# Mutating a minibinder against an Aip3p/Bud6 N-terminal domain-containing protein

The target is an Aip3p/Bud6 N-terminal domain-containing protein from Agaricomycetes.

Target sequence: MQQPPPYDSVGQNSVMRSSARWAKPSPIITSSLQYTPPPSPADVPTAVSTLLGLTKQLQEVLRLWSVHQATESQVSDAYILVGLQFNATVNAFARHNVDMSDLFSIPTELRTVLETCLGEEQSPRTLDKYMPEIRMVLYNLLQGLQSKQAPYRKSMEAHHRGAEAARWTMSPVMEEFRRRSGGRSG

Starting binder: DDLAYIIRLLRNGDDENSGEIIRAVRRVVERLERELRNTSDEEEREEIRWAIASAEYLIELLS

Backbone model:
Amino acid sequence: MQQPPPYDSVGQNSVMRSSARWAKPSPIITSSLQYTPPPSPADVPTAVSTLLGLTKQLQEVLRLWSVHQATESQVSDAYILVGLQFNATVNAFARHNVDMSDLFSIPTELRTVLETCLGEEQSPRTLDKYMPEIRMVLYNLLQGLQSKQAPYRKSMEAHHRGAEAARWTMSPVMEEFRRRSGGRSG
Amino acid sequence: DDLAYIIRLLRNGDDENSGEIIRAVRRVVERLERELRNTSDEEEREEIRWAIASAEYLIELLS
């Protein structure tokens, strides 16, 4: 049940399908088709937290693979989730005018090291061989995400000034936000 | 700043110091948690939470 027929796995080689949908260079900020309310101020921190959580899940599945408690397909599935969330994170930052193009190589770098690892003997020794390179990719991801805090903060400050100017004519969402931020409640 | 510097040190690949680095990052977390308790501005609190999450993630990578 785990595997479809081994039709394409005649060789035991890791046919990691290139089904991962990776951040193309074009950031997806073309939301003119999506007529939606302004984005929530919290969507970037949530996206970042979710992305980091999925990379932790990927590492655990890879560890389980090394001890024969998870399959290569399960590792691939976990990687696909990381990729989907990476794209969601790019979109979240783009809605706040924060460019993530300096990080677009991360999903490919991660996929490459994972494919190389999965193509070797399924063992803890193989994982130990590739774990330093996996960690390096994840250090670069973390550093890149951290570097986005300042631009994100500036975007939030600019957004707040705009909302203040239009507060008396705005939606209930902005009124609730104003009330939550203490709105001069002494 | 401190996290960016620590991450650069780790990219140079000195695993012999990981125990010391973990303890240093843990102290940064404790300081940030105190700062969070003393901060009322929600935007500043969110930044501190992001830094804490990043530091805790780094500890897990080192472990």

All structures and all judgments of binding here come from computation, with nothing measured.

## Round 1: Asp1→His + Ala4→Tyr

Asp1→His + Ala4→Tyr ranks lower than the starting binder and is dropped. Both original residues only graze target Gln146. His1 finds no stable partner, while Tyr4, in the binder's first helix, rests against target Gln143. The binder also shifts, and neither mutation can be blamed separately.

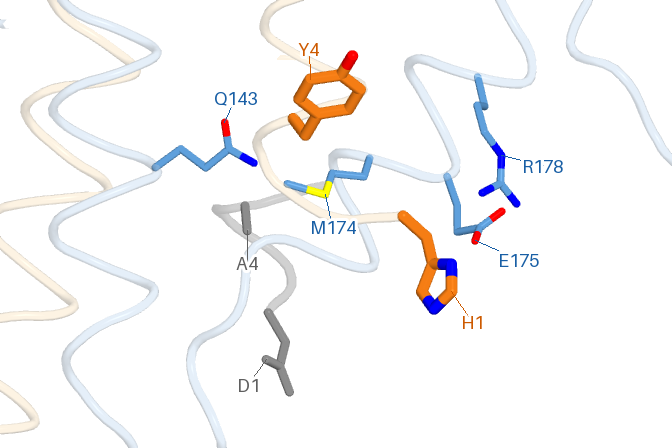
Asp1→His + Ala4→Tyr near target Gln143, Met174, Glu175 and Arg178, with the old binder overlaid on the new pose, old side chains gray, new ones orange and target residues blue. Here and below, any dashes link polar atoms that lie close in one sampled model; a bond that most other predictions lack is treated as absent in the text.

## Round 2: Ala51→Ser

Ala51→Ser is predicted to be highly advantageous and is carried forward. Ala51, in the binder's third helix, hardly reaches target Gln149. Serine hydrogen-bonds to it, and the backbone of binder Glu47 now does too. A small hydroxyl probably satisfies the glutamine's amide without crowding the helices.

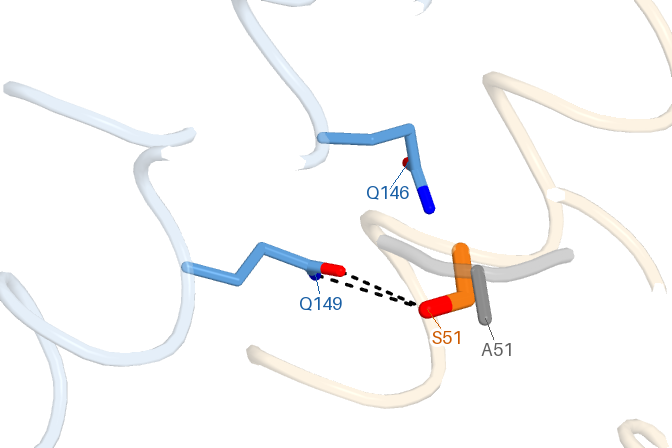
Ala51→Ser beside target Gln146 and Gln149.

## Round 3: Arg11→Lys

Arg11→Lys is predicted to be tolerated, but brings no gain and is not kept. Both side chains reach from the first helix to lie against target Met136 and hydrogen-bond to Asn140 and Gln143. Lysine trades packing against target Asn140 for Tyr139. Either long, flexible donor seems to serve.

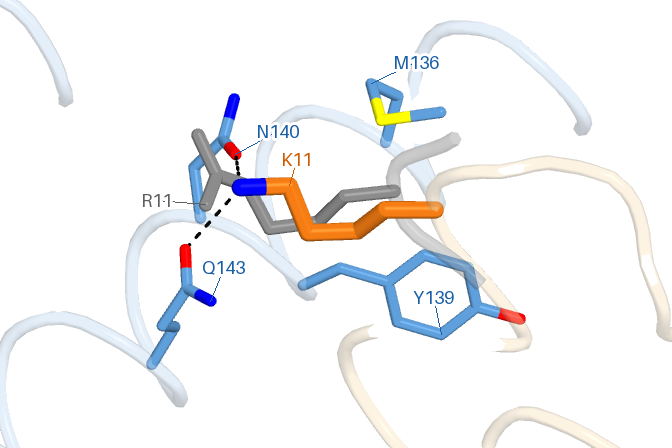
Arg11→Lys with target Met136, Tyr139, Asn140 and Gln143.

## Round 4: Tyr57→Ala

With Tyr57→Ala, the design is expected to be a weaker binder, so tyrosine stays. Its ring, on the third helix, lies against target Leu52, Lys56 and Leu142, and its hydroxyl bonds to Thr55. Alanine retains only Leu52. The binder moves, and its Glu60 loses a salt bridge to target Lys56, suggesting that the ring both covers nonpolar surface and positions its neighbors.

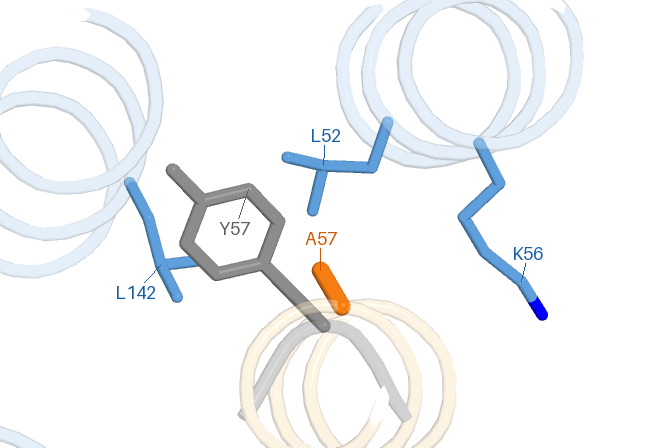
Tyr57→Ala with target Leu52, Lys56 and Leu142, the old binder overlaid on the new pose.

## Round 5: Glu43→Leu + Tyr57→Phe + Leu62→Tyr

Glu43→Leu + Tyr57→Phe + Leu62→Tyr is predicted to be severely damaging and is discarded. Leu43 cannot make the glutamate's hydrogen bond to target His160, nor Phe57 the tyrosine's to target Thr55. Tyr62 adds packing against target Arg135 and Tyr139, but the binder shifts, and its Ser51 and Glu47 backbone no longer bond to target Gln149. Lost polar contacts plausibly outweigh the new packing, though no single mutation is isolated.

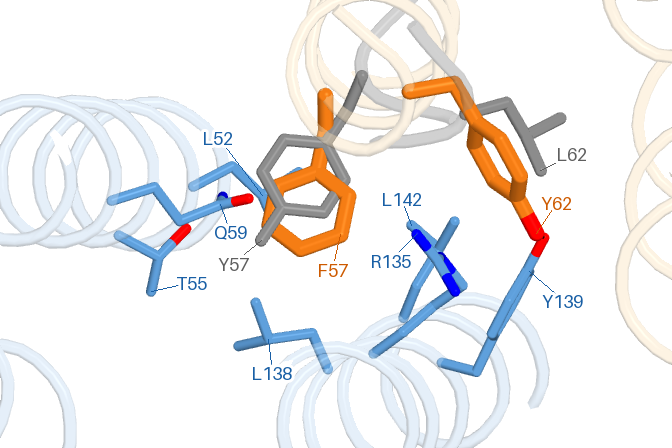
Tyr57→Phe + Leu62→Tyr among target Leu52, Thr55, Arg135, Leu138, Tyr139 and Leu142.

## Round 6: Ile7→Val + Glu43→Arg

Ile7→Val + Glu43→Arg ranks about level with the best design so far and is not adopted. Ile7 sits against target Tyr139, Leu142 and Gln143, whereas Val7, in a shifted pose, meets target Met136. Arg43 hydrogen-bonds to the backbone of target Met156, replacing the glutamate's bond to His160. A new salt bridge from binder Asp2 to target Arg178 may help offset the losses.

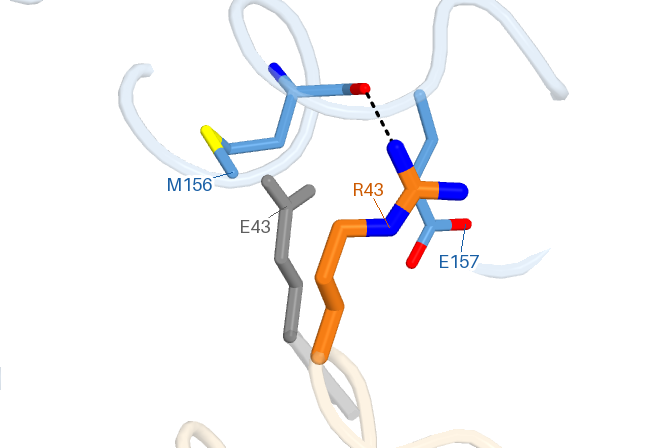
Glu43→Arg near target Met156 and Glu157, the old binder overlaid on the new pose.

## Round 7: Ser54→Ala + Tyr57→Ser

Ser54→Ala + Tyr57→Ser is predicted to destabilize the complex and is set aside. Ala54 touches target Gln146 but gives up the serine's hydrogen bond to it. Ser57 reaches only target Leu52, and binder Glu60 again loses its salt bridge. The resemblance to round 4 points to the missing ring, although position 54 may contribute.

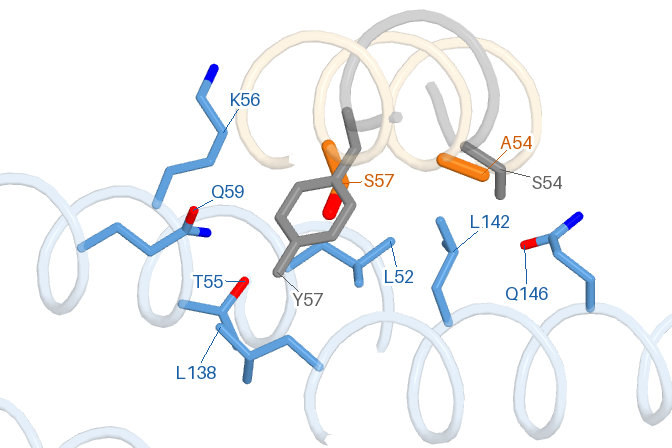
Ser54→Ala + Tyr57→Ser with target Leu52, Thr55, Lys56, Leu142 and Gln146.

## Round 8: Leu58→Ile

Leu58→Ile ranks far lower, and leucine is retained. Both isomers contact target Tyr139 and Leu142, so the local contacts do not explain the drop. Farther along the third helix, binder Glu43 loses its hydrogen bond to target His160, and the binder's Glu47 backbone its bond to target Gln149. Isoleucine branches nearer the backbone and may alter how the helix sits.

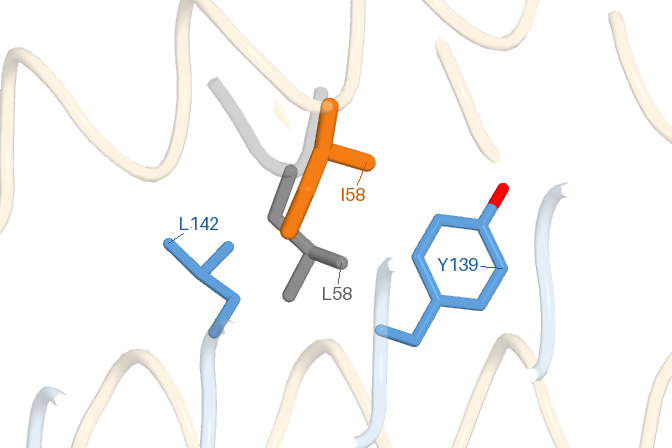
Leu58→Ile against target Tyr139 and Leu142.

## Round 9: Leu62→Asp

A weaker binder is expected from Leu62→Asp, which is rejected. Either residue merely brushes target Tyr139, leaving no clear cause in the direct contacts, but the pose changes. A negative charge near a helix's C-terminal end is generally unfavorable and could play a part.

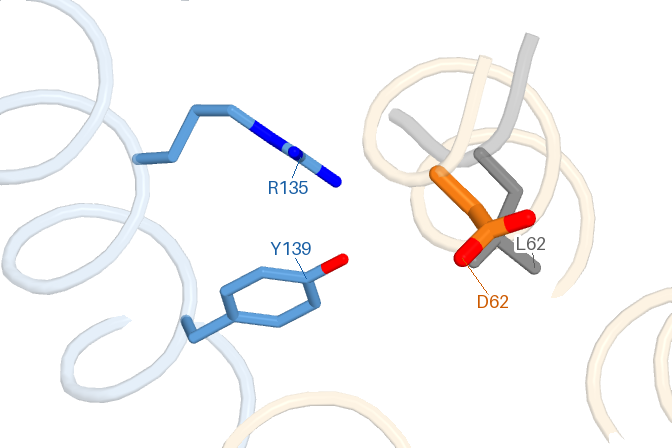
Leu62→Asp near target Arg135 and Tyr139, the old binder overlaid on the new pose.

## Round 10: Glu43→His + Tyr57→His + Glu60→Arg

Glu43→His + Tyr57→His + Glu60→Arg is predicted to be very damaging and goes no further. No reliable placement of the binder emerges, so its new contacts are unknown. Previously, Glu43 bonded to target His160, Tyr57 to target Thr55, and Glu60 paired with target Lys56. Repulsion between arginine and that lysine is one possible cause, and the smaller ring at 57 another.

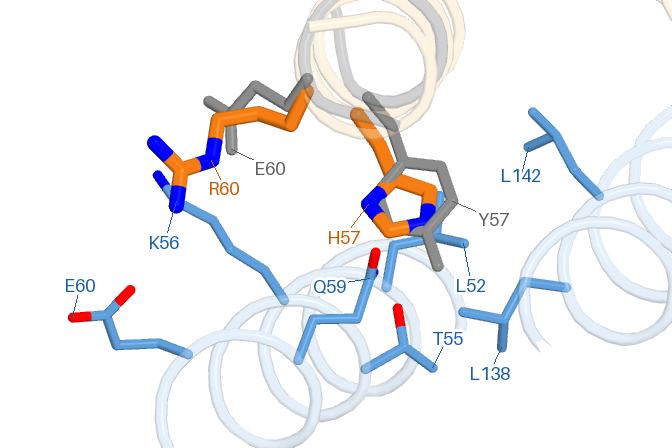
Tyr57→His + Glu60→Arg with target Leu52, Thr55, Lys56, Gln59 and Leu142.

## Round 11: Ala53→Glu

Ala53→Glu is predicted to stabilize the complex and joins Ser51 in the best design so far. Alanine has no lasting contact with the target. Glutamate reaches target Ser49, lying against it and forming a hydrogen bond, while binder Glu46 settles against target Pro45. The longer side chain appears to recruit an unused polar partner.

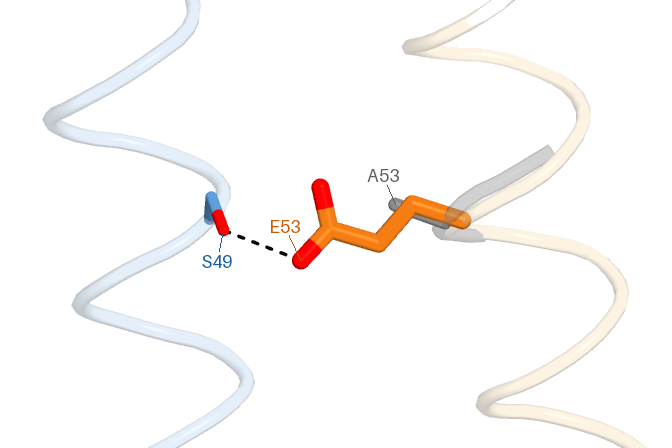
Ala53→Glu beside target Ser49.

## Round 12: Ala4→Arg + Leu62→Arg

Ala4→Arg + Leu62→Arg ranks lower and is not kept. Where the old residues offered little, Arg4 leans on target Gln146 and Arg62 hydrogen-bonds to target Tyr139. Binder Arg11, however, loses its packing against target Gln143. The new contacts may not repay the cost of immobilizing long, charged side chains.

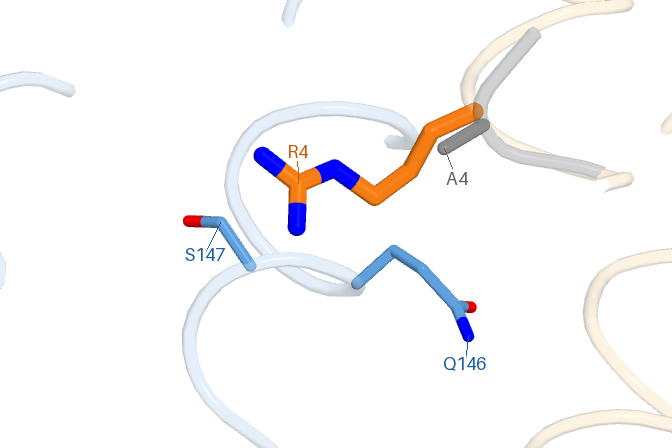
Ala4→Arg near target Gln146 and Ser147, the old binder overlaid on the new pose.

## Round 13: Ala4→Ile + Ser54→Thr

The design with Ala4→Ile + Ser54→Thr is expected to be a stronger binder, and both mutations are kept. Unlike alanine, Ile4 spreads across target Gln143, Gln146 and Ser147, and its backbone bonds to Gln143. Thr54 preserves the serine's hydrogen bond to target Gln146 and adds contact with Leu142, presumably through its extra methyl group. Binder Ser51 also gains a bond to Gln146. Closer packing on either helix could account for the gain.

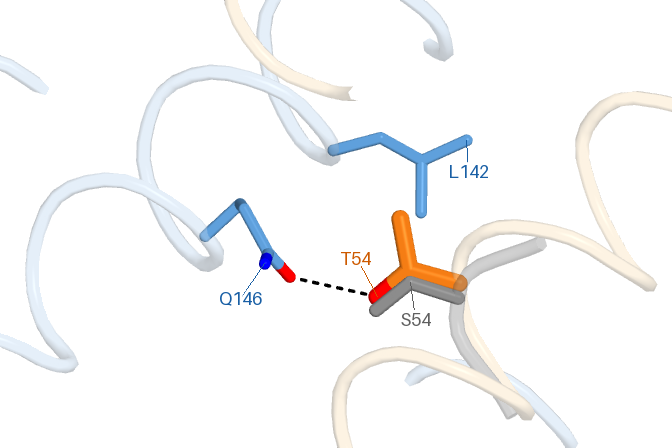
Ser54→Thr with target Leu142 and Gln146.

## Round 14: Arg11→Lys + Glu46→Ala + Glu47→Leu

Arg11→Lys + Glu46→Ala + Glu47→Leu is predicted to be advantageous and becomes the best design so far. Ala46 stays against target Pro45 while removing a negative charge near target Asp43. Leu47 gives up a salt bridge to target Arg153 but lies along Gln149, Tyr152 and Arg153, and binder Glu44 takes over the pairing. Lys11 adds a hydrogen bond to target Asn140, while binder Thr54 loses its bond to target Gln146.

Since lysine alone changed little in round 3, reduced repulsion and better nonpolar packing are the likelier causes, though neither is tested separately.

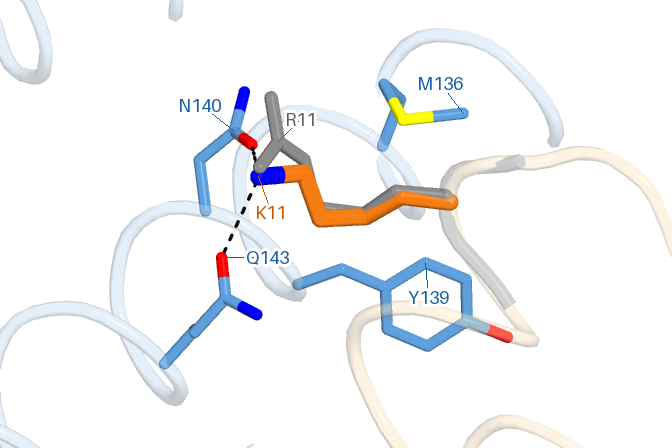
Arg11→Lys among target Met136, Tyr139, Asn140 and Gln143.

## Round 15: Ile7→Asn

Ile7→Asn is predicted to destabilize the complex greatly, so isoleucine remains. Its packing against target Tyr139, Leu142 and Gln143 dwindles to a glancing contact with Gln143. Binder Asp1 and Ile4 also lose their hydrogen bonds to the target. A polar amide probably suits this largely nonpolar patch poorly, consistent with the milder result for the valine-containing design in round 6.

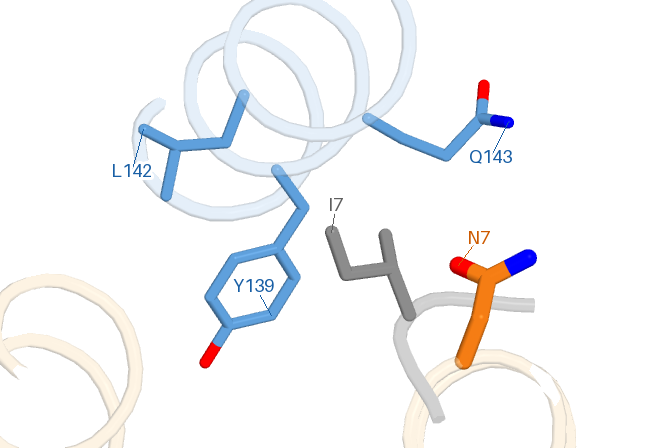
Ile7→Asn with target Tyr139, Leu142 and Gln143.

## Round 16: Glu44→Gly

Glu44→Gly leaves the ranking essentially unchanged and is not adopted. Glycine forfeits the salt bridge to target Arg153 and puts nothing in its place. That pairing apparently contributes little, perhaps because water competes for both charges.

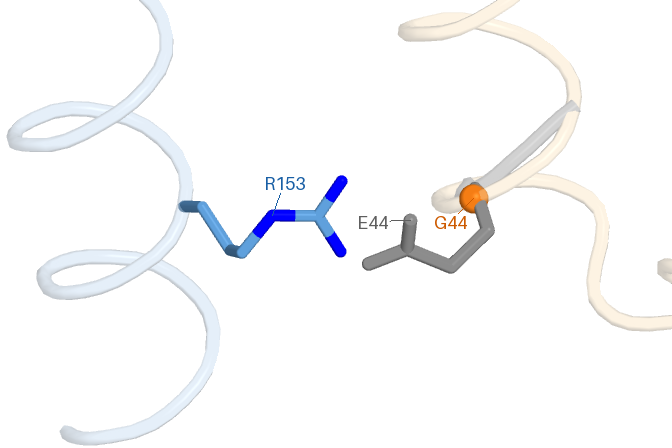
Glu44→Gly near target Arg153.

## Round 17: Arg8→Ser

Arg8→Ser is predicted to be tolerated, without displacing the best design so far. On the first helix, arginine scarcely meets target Gln143, whereas serine hydrogen-bonds to it. The bond may add little because binder Ile4 and Lys11 already engage that glutamine.

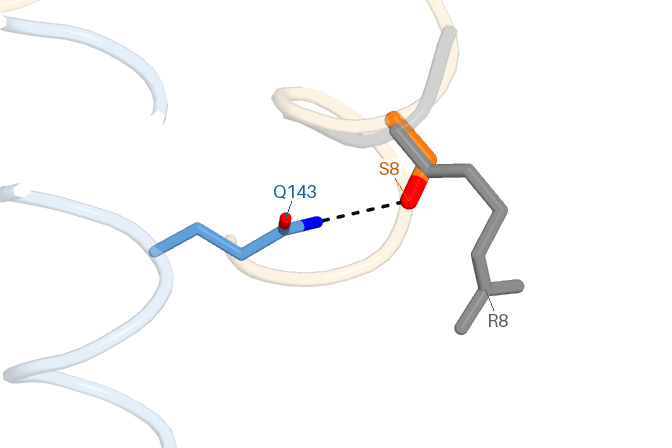
Arg8→Ser beside target Gln143.

## The resulting design

The best design overall comes from round 14 and ranks far higher than the start, with a confidently predicted interface. It carries Ala4→Ile + Arg11→Lys + Glu46→Ala + Glu47→Leu + Ala51→Ser + Ala53→Glu + Ser54→Thr.

Final binder: DDLIYIIRLLKNGDDENSGEIIRAVRRVVERLERELRNTSDEEERALIRWSIETAEYLIELLS

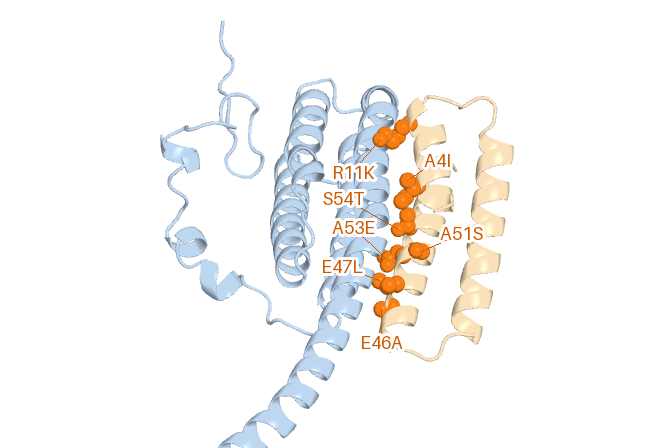
The whole final complex, with the target pale blue, the binder pale orange and side chains that differ from the start as orange spheres.

## What this target wants from a binder

The predictions favor a nonpolar core in which binder Ile7, Leu10, Leu58 and Leu61 surround target Tyr139, with Tyr57 spanning target Leu52 and Leu142 and bonding to Thr55. Binder Trp50 covers another patch around target Val44, Val48 and Phe93. Positions 10, 50 and 61 are never mutated, so their roles rest on modelled contacts alone.

Around this core, the predictions favor well-placed polar groups: above all serine at 51 facing target Gln149, then glutamate at 53 facing target Ser49. Lysine or arginine serves at 11. Ile4 with Thr54, and uncharged Ala46 and Leu47 alongside Lys11, are supported as combinations.

The predictions argue against a small residue at 57, isoleucine at 58, asparagine at 7 and aspartate at 62, and less directly against reversing the charge at 60. Extra contacts alone do not ensure a higher rank, and the favored designs add them while preserving the nonpolar core and the hydrogen bonds to target Gln149.